The target is a bacterial BolA-family protein, annotated as a transcriptional regulator. The site takes in its N-terminus and first helix, plus a pair of strands and the loop joining them.

Target sequence: MAMQAQEIEDLIRAEFPNAKITITDLAGDGNHYAAEVIDESFKGKNRVQQQRAVYAALKGKMDGSNGELHALALTTKAPD

The binder is an antibody Fv, starting from: VH: QVQLVQSGGGLVKPGGSLRLSCAASGFTDTDGGASWIRQAPGKGLEWVSDINGDGSRTEYADFVKGRLTISRDNVKNSMYLHMNSLRVEDTAVYYCARGYKDKLVWGQGTLVTVSA VL: EIVMTQSPGTLSLSPGETATLSCRASQMVSLAFVAWYQQRRGQAPRLLIYGNSNRMTDTPDRFRGSGSGTDFILTISRLEPEDFAVYYCQYVTSTSRTFGQGTKLEIK

The predicted pose of the binder on its target:
Amino acid sequence: MAMQAQEIEDLIRAEFPNAKITITDLAGDGNHYAAEVIDESFKGKNRVQQQRAVYAALKGKMDGSNGELHALALTTKAPD
Amino acid sequence: QVQLVQSGGGLVKPGGSLRLSCAASGFTDTDGGASWIRQAPGKGLEWVSDINGDGSRTEYADFVKGRLTISRDNVKNSMYLHMNSLRVEDTAVYYCARGYKDKLVWGQGTLVTVSA
Amino acid sequence: EIVMTQSPGTLSLSPGETATLSCRASQMVSLAFVAWYQQRRGQAPRLLIYGNSNRMTDTPDRFRGSGSGTDFILTISRLEPEDFAVYYCQYVTSTSRTFGQGTKLEIK
């Protein structure tokens, strides 16, 4: 069962309520996404720290061969 | 064998309506993202619309202007393009496409001809 | 409205050669990407590359996508007879997908 873009956004927003979140379905197939997450909490964190925080918000949906979210190209940054 | 079988095309006068159907056969899921893409005779590809797996999100090209509506019925494993207020410039072959596992599967195309 | 312009319109090459197909977006959109499609005569389109450079699992590794911002390239190395087709780029955003007008890759 493929994860929908709205589910990705909802999980991220639950942990980052004020984030600017953009989700793009790269292939139109519901299986290959890119996400950009811009949040104040990312100030002072490097990219690895920021991305780990976002992946944690996804609650293991990326885990294992049977994960609901198979491909996510993630970009994170603090607001300018 | 995985395939998308299209139906519902034909000849219609300007201002008329059609419903295009795209039925999945051999799929073991019902929730792949799906789209309609059209191609006027001798011309290039043009994106028409997308619908996400549960049907909760749709997107449309600007030229659609509310005249074409994408929908899906996951119980029937099918999707549709509801076409209203058709114009001559809507004449094209319409392809459906749908995600399935690591592939994007295509229908065979359905010709819609809008002519006075 | 975003317009995707492909160049050249027609590219005439022989098997074994390398094709370079270009695609330019009229403006940059945040978190936008290019997909590349192949359409052989009389067939439905086929998605080759998504997200600028990621091949679909059935896309041969001689197809390579590159570029960013507004300028994107599809490179096809060691052309095979089945590669002579029309190629479309598509600019993909969270709300839209816009095809270029196509490049016809024809056998010289």

Numbering runs sequentially along each chain. All structures and binding outcomes here are computed predictions, with nothing measured. Each mutant is built on and compared with the best design so far, called the reference.

First up is VL L31I with VL R97K, and the predicted call is reduced binding. VL L31, in CDR-L1, lies against target T22, A34, A35 and E36 and hydrogen-bonds to T24 through its backbone. Isoleucine only grazes target T75, and the Fv shifts. Lysine keeps the CDR-L3 arginine's bond to the target D25 backbone, so the β-branched isoleucine is the likelier problem.

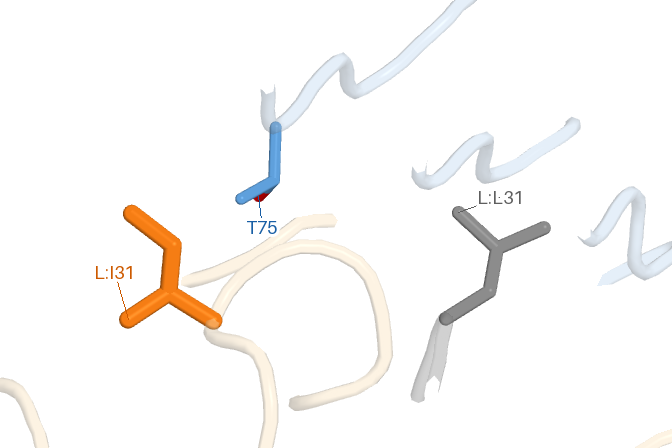
VL L31I near target T75, with the old binder overlaid on the new complex (old side chain gray, new orange, target blue). These views use one predicted model apiece and draw its polar contacts as dashes; a bond that most other predictions lack is treated as absent in the text.

It would seem that VH N52Q with VH D54L leaves predicted affinity about where it was. Both CDR-H2 residues originally just brush target Q4. Glutamine reaches target D25 and Y33 with hydrogen bonds and leucine rests on Q4, but the added contacts bring no clear benefit.

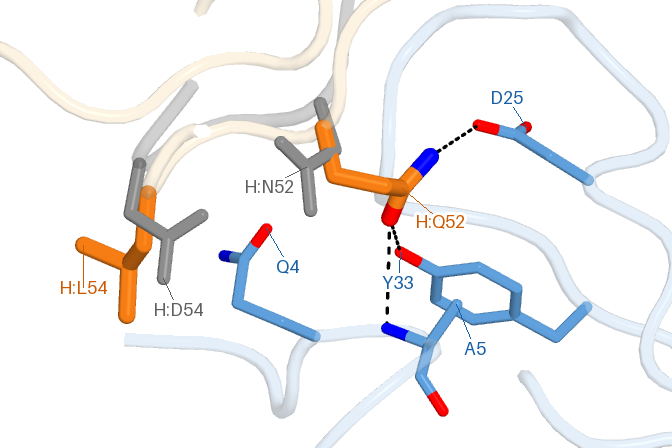
VH N52Q and D54L with target Q4, A5, D25 and Y33.

For VH G99R with VL Y50F, modelled affinity is badly compromised. No reliable complex emerges. VH G99, in CDR-H3, sits at the edge of target D29, where arginine may not fit despite its complementary charge. Framework residue VL Y50 covers target L26, A27 and H32, and phenylalanine removes only its hydroxyl. Either could be responsible.

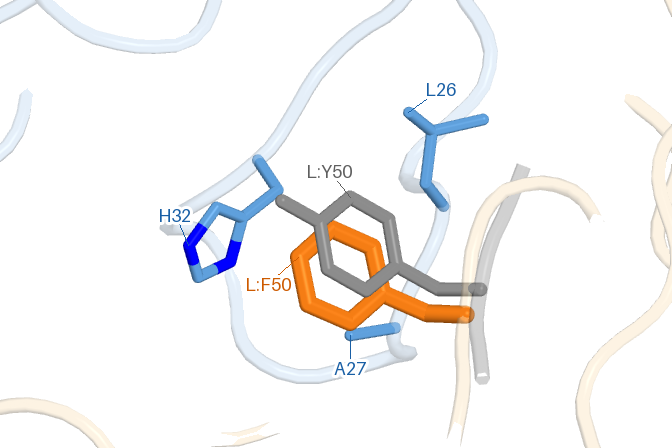
VL Y50F beside target L26, A27 and H32.

Next is VH D31N with VH G33A, predicted to enhance binding. In CDR-H1, asparagine loosens the aspartate's hold on target M1 and A2, while alanine trades glycine's backbone hydrogen bond with target D29 for packing against it. Elsewhere, VH R57 settles on target A5, VL Y50 bonds to target H32, and the VL S94 backbone bonds to target T24. The gain may come from this better overall seating. The mutant becomes the reference.

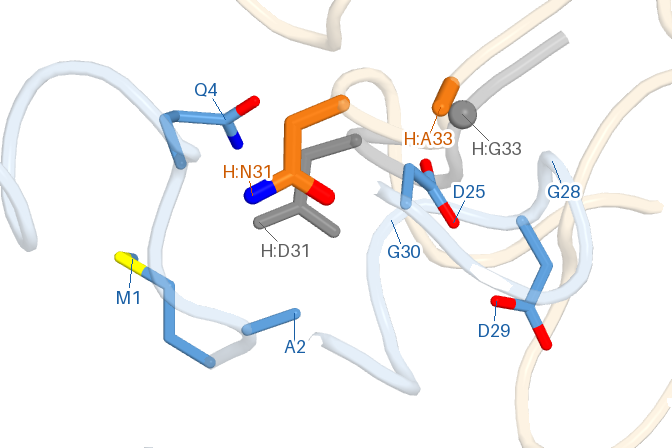
VH D31N and G33A with target M1, A2, Q4 and the D25 to G30 region.

VH R57L with VL T93H appears to leave predicted affinity far lower. The CDR-H2 arginine holds the target helix, lying on A5, hydrogen-bonding to Q6 and forming a salt bridge with E9. Leucine has no charge or side-chain donors and loses its grip entirely. VL 93 skims target T24 either way, so losing the arginine is the probable cause.

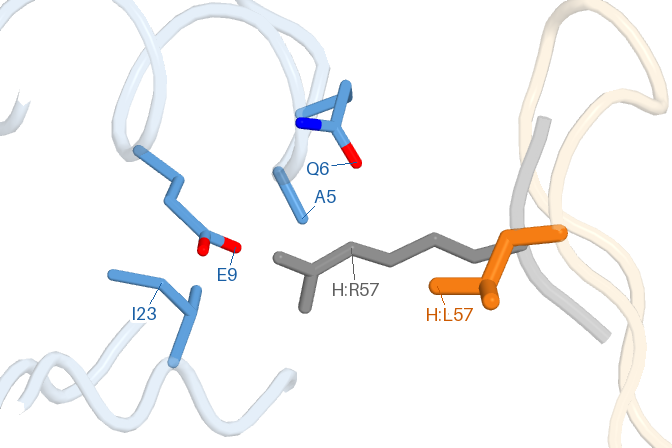
VH R57L with target A5, Q6, E9 and I23.

Predicted affinity for VH L104I with VL R97A is severely compromised. VH L104, in CDR-H3, normally presses on target D29, and VL R97 bonds to the target D25 backbone. Isoleucine moves the branch point, alanine removes the donor group, and the Fv finds no dependable placement.

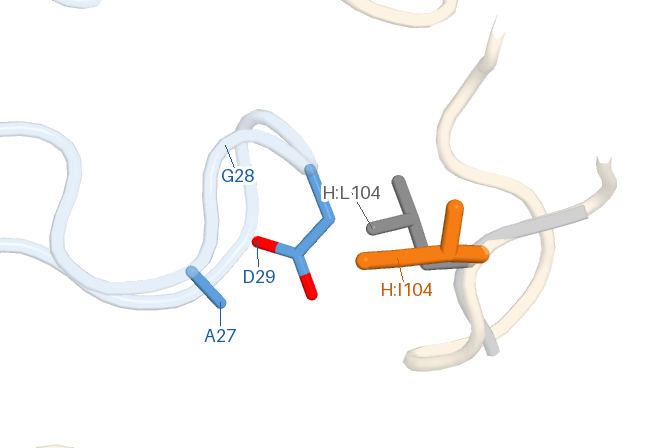
VL R97A's partner replacement, VH L104I, overlaid on the reference complex near target A27, G28 and D29.

With VL L31H and VL R97H, the predicted call is much weaker binding. Again there is no trustworthy complex to inspect. A polar ring may be a poor substitute for leucine against target T22 and E36, and histidine probably lacks arginine's reach to the target D25 backbone.

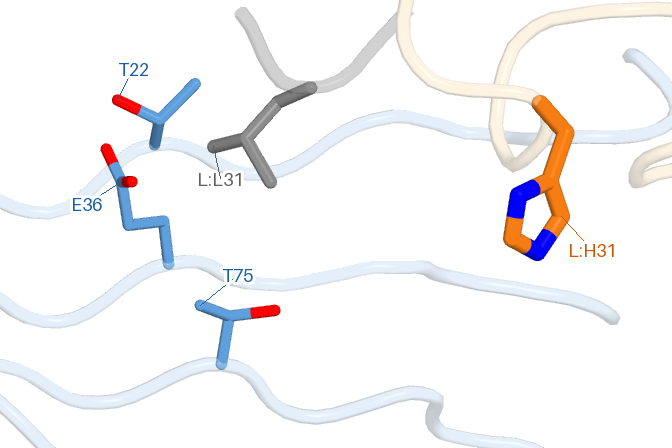
VL L31H overlaid on the reference complex near target T22, E36 and T75.

VH D54H with VL Y50S seems to leave modelled affinity much lower. Histidine sits on target Q4 as aspartate does. Serine, though, keeps only target A27, giving up the tyrosine's contacts with L26 and H32, and VH R57 leaves target A5. Uncovering that partly hydrophobic patch plausibly explains much of the drop.

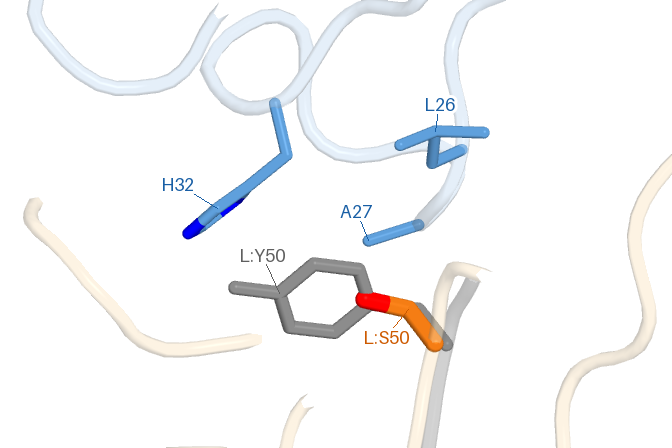
VL Y50S facing target L26, A27 and H32.

For VH G53Q with VH S56P, predicted affinity is compromised. Glutamine exchanges glycine's backbone bond to target Q4 for side-chain contact there and a bond to the target G30 backbone. Proline loses serine's faint contact with target Q6, and neighbouring VH R57 comes off target A5. Both replacements restrict the backbone, which may distort CDR-H2.

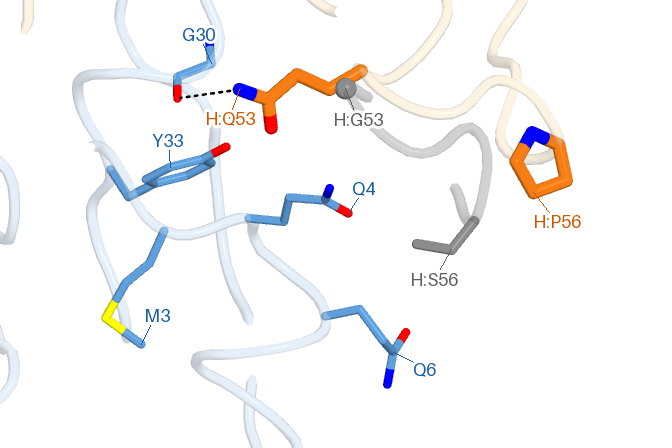
VH G53Q and S56P with target M3, Q4, Q6, G30 and Y33.

Now VH N52H with VL Y50V, where the prediction is reduced binding. VH 52 remains marginal, near target A5. Valine still touches target L26, A27 and H32 but cannot hydrogen-bond to H32. VL M56 and V92 gain contacts, while VH R57, VL L47 and VL S94 lose some. A smaller hydrophobe may fill tyrosine's place only partly.

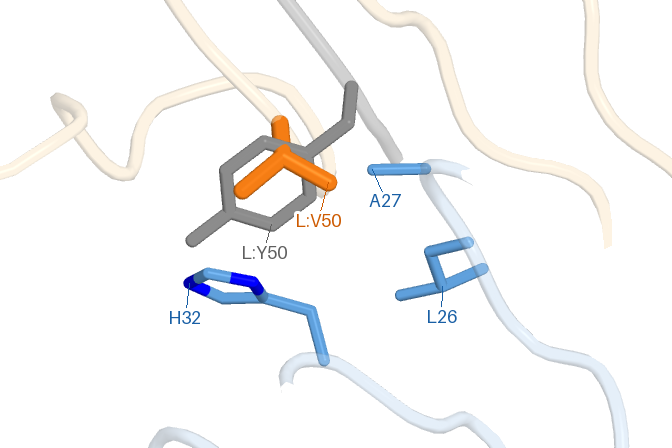
VL Y50V against target L26, A27 and H32.

It would seem that VH D102Q with VL G51M leaves predicted affinity far lower. The original residues, in CDR-H3 and CDR-L2, only skirt target N31 and L26 respectively, and the mutant gives no reliable complex. Those slight contacts don't explain the loss, though methionine could crowd a spot that glycine fits.

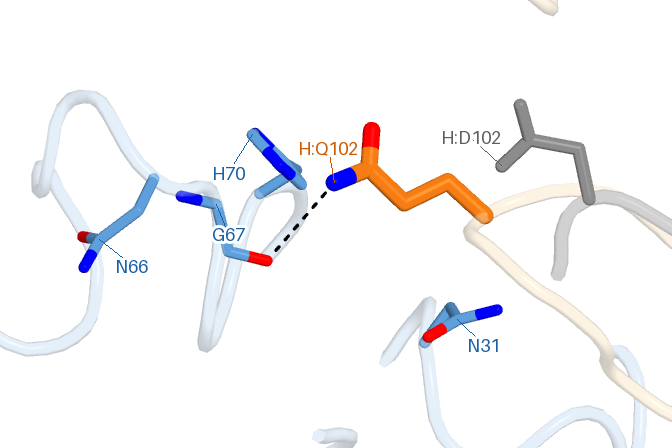
VH D102Q with target N31, N66, G67 and H70.

Modelled affinity for VH D29F with VL L31N is heavily compromised. No convincing binding arrangement turns up. VH D29 has no stable target contact to lose, whereas asparagine removes leucine's nonpolar surface from target T22 and E36. That points toward VL 31, although the phenylalanine could also disturb CDR-H1.

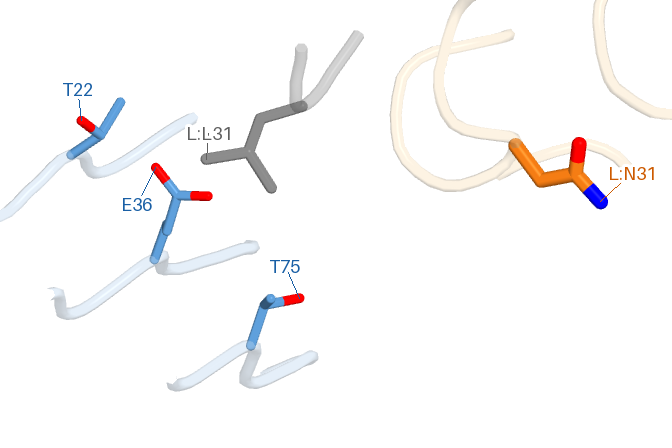
VL L31N overlaid on the reference complex near target T22, E36 and T75.

Then comes VH N52D with VH D54N, predicted to do little to binding. The swap moves a negative charge along CDR-H2, leaving both residues in only light contact with target Q4. VH R57 loses its bond to target Q6, which suggests that this particular bond is dispensable.

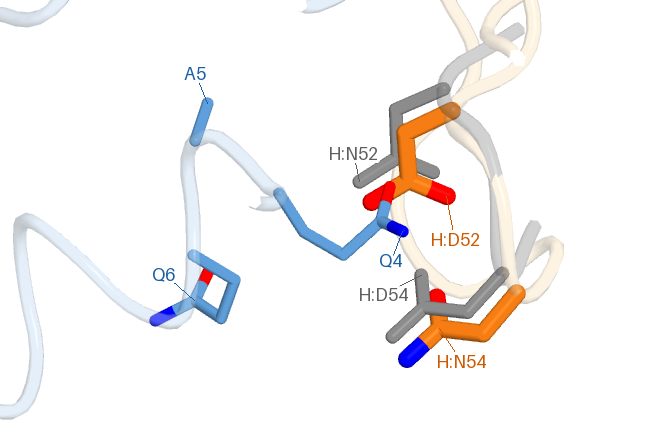
VH N52D and D54N with target Q4, A5 and Q6.

VH K101S with VL L31P looks to leave computed affinity much lower. In CDR-H3, serine makes a backbone bond to target N31, which lysine only brushes in the reference. But proline, rigid and lacking a backbone NH, loses leucine's contacts with target T22 and E36. VH R57 also loses target A5 and the E9 salt bridge, so the disruption seems to cross the interface.

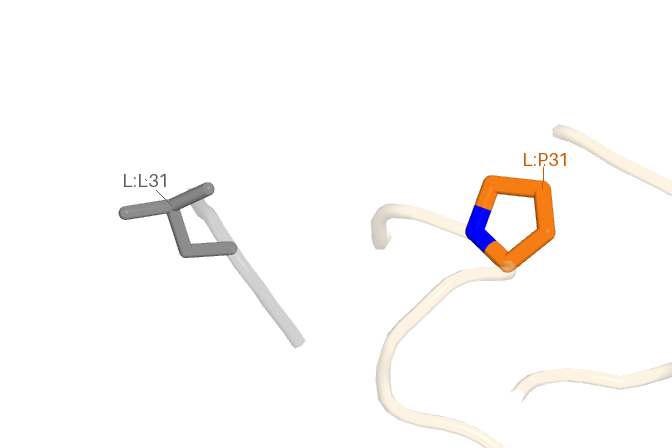
VL L31P with the old binder overlaid on the new complex, and no target residue close enough to draw.

For VH N52G with VL M56Y, predicted affinity is improved. Methionine in CDR-L2 hardly reaches target A27 and D29, while tyrosine lies against both and hydrogen-bonds to D29. A ring with a polar tip suits this mix of methyl group and carboxylate. Glycine stays peripheral, but may help VH D54 form its new backbone bond to target Q4, so either replacement could contribute. VL Y50 loses its bond to target H32. This becomes the reference.

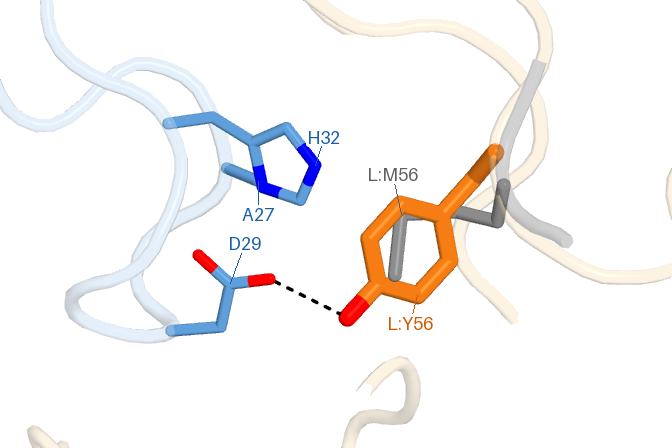
VL M56Y with target A27, D29 and H32.

With VL S94G and VL R97P, the predicted call is sharply reduced binding. Glycine preserves serine's backbone bond to target T24. Proline cannot supply arginine's bond to the target D25 backbone and may reshape CDR-L3, making it the likelier cause. VH A33 also loses target D29, and VH D54 loses target Q4.

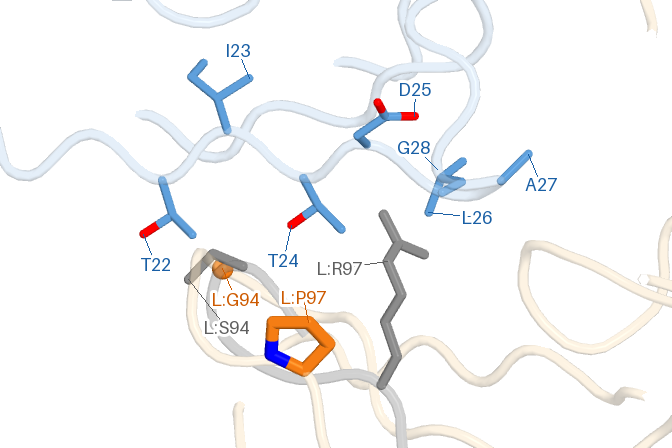
VL S94G and R97P along target T22 to G28.

The best design carries VH D31N, G33A and N52G with VL M56Y. It is predicted to bind far better than the start, with moderate confidence in its interface.

Final sequence: VH: QVQLVQSGGGLVKPGGSLRLSCAASGFTDTNGAASWIRQAPGKGLEWVSDIGGDGSRTEYADFVKGRLTISRDNVKNSMYLHMNSLRVEDTAVYYCARGYKDKLVWGQGTLVTVSA VL: EIVMTQSPGTLSLSPGETATLSCRASQMVSLAFVAWYQQRRGQAPRLLIYGNSNRYTDTPDRFRGSGSGTDFILTISRLEPEDFAVYYCQYVTSTSRTFGQGTKLEIK

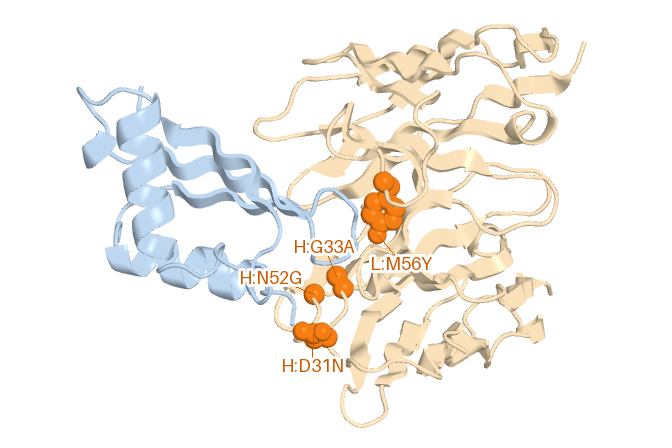
The final complex, with the target pale blue, the binder pale orange and the replaced side chains as orange spheres.

So what does this target want? Replacements always come in pairs here, so individual preferences are inferences. On the strands, the predictions favor leucine at VL 31 over target T22 and A34 to E36, and a long donor, preferably arginine, at VL 97 for the D25 backbone. At the helix, they favor arginine at VH 57 opposite target E9.

Around the target loop, they favor tyrosine at VL 50 over L26, A27 and H32, and tyrosine at VL 56 against A27 and D29, with VH A33 and L104 also meeting D29. VH 52 and 54 tolerate some variety, with glycine and aspartate in the best design.

The predictions argue against shrinking VL Y50, putting polar or β-branched residues at VL 31, placing proline at VL 31, VL 97 or VH 56, and replacing glycine with something bulky at VH 53, VH 99 or VL 51.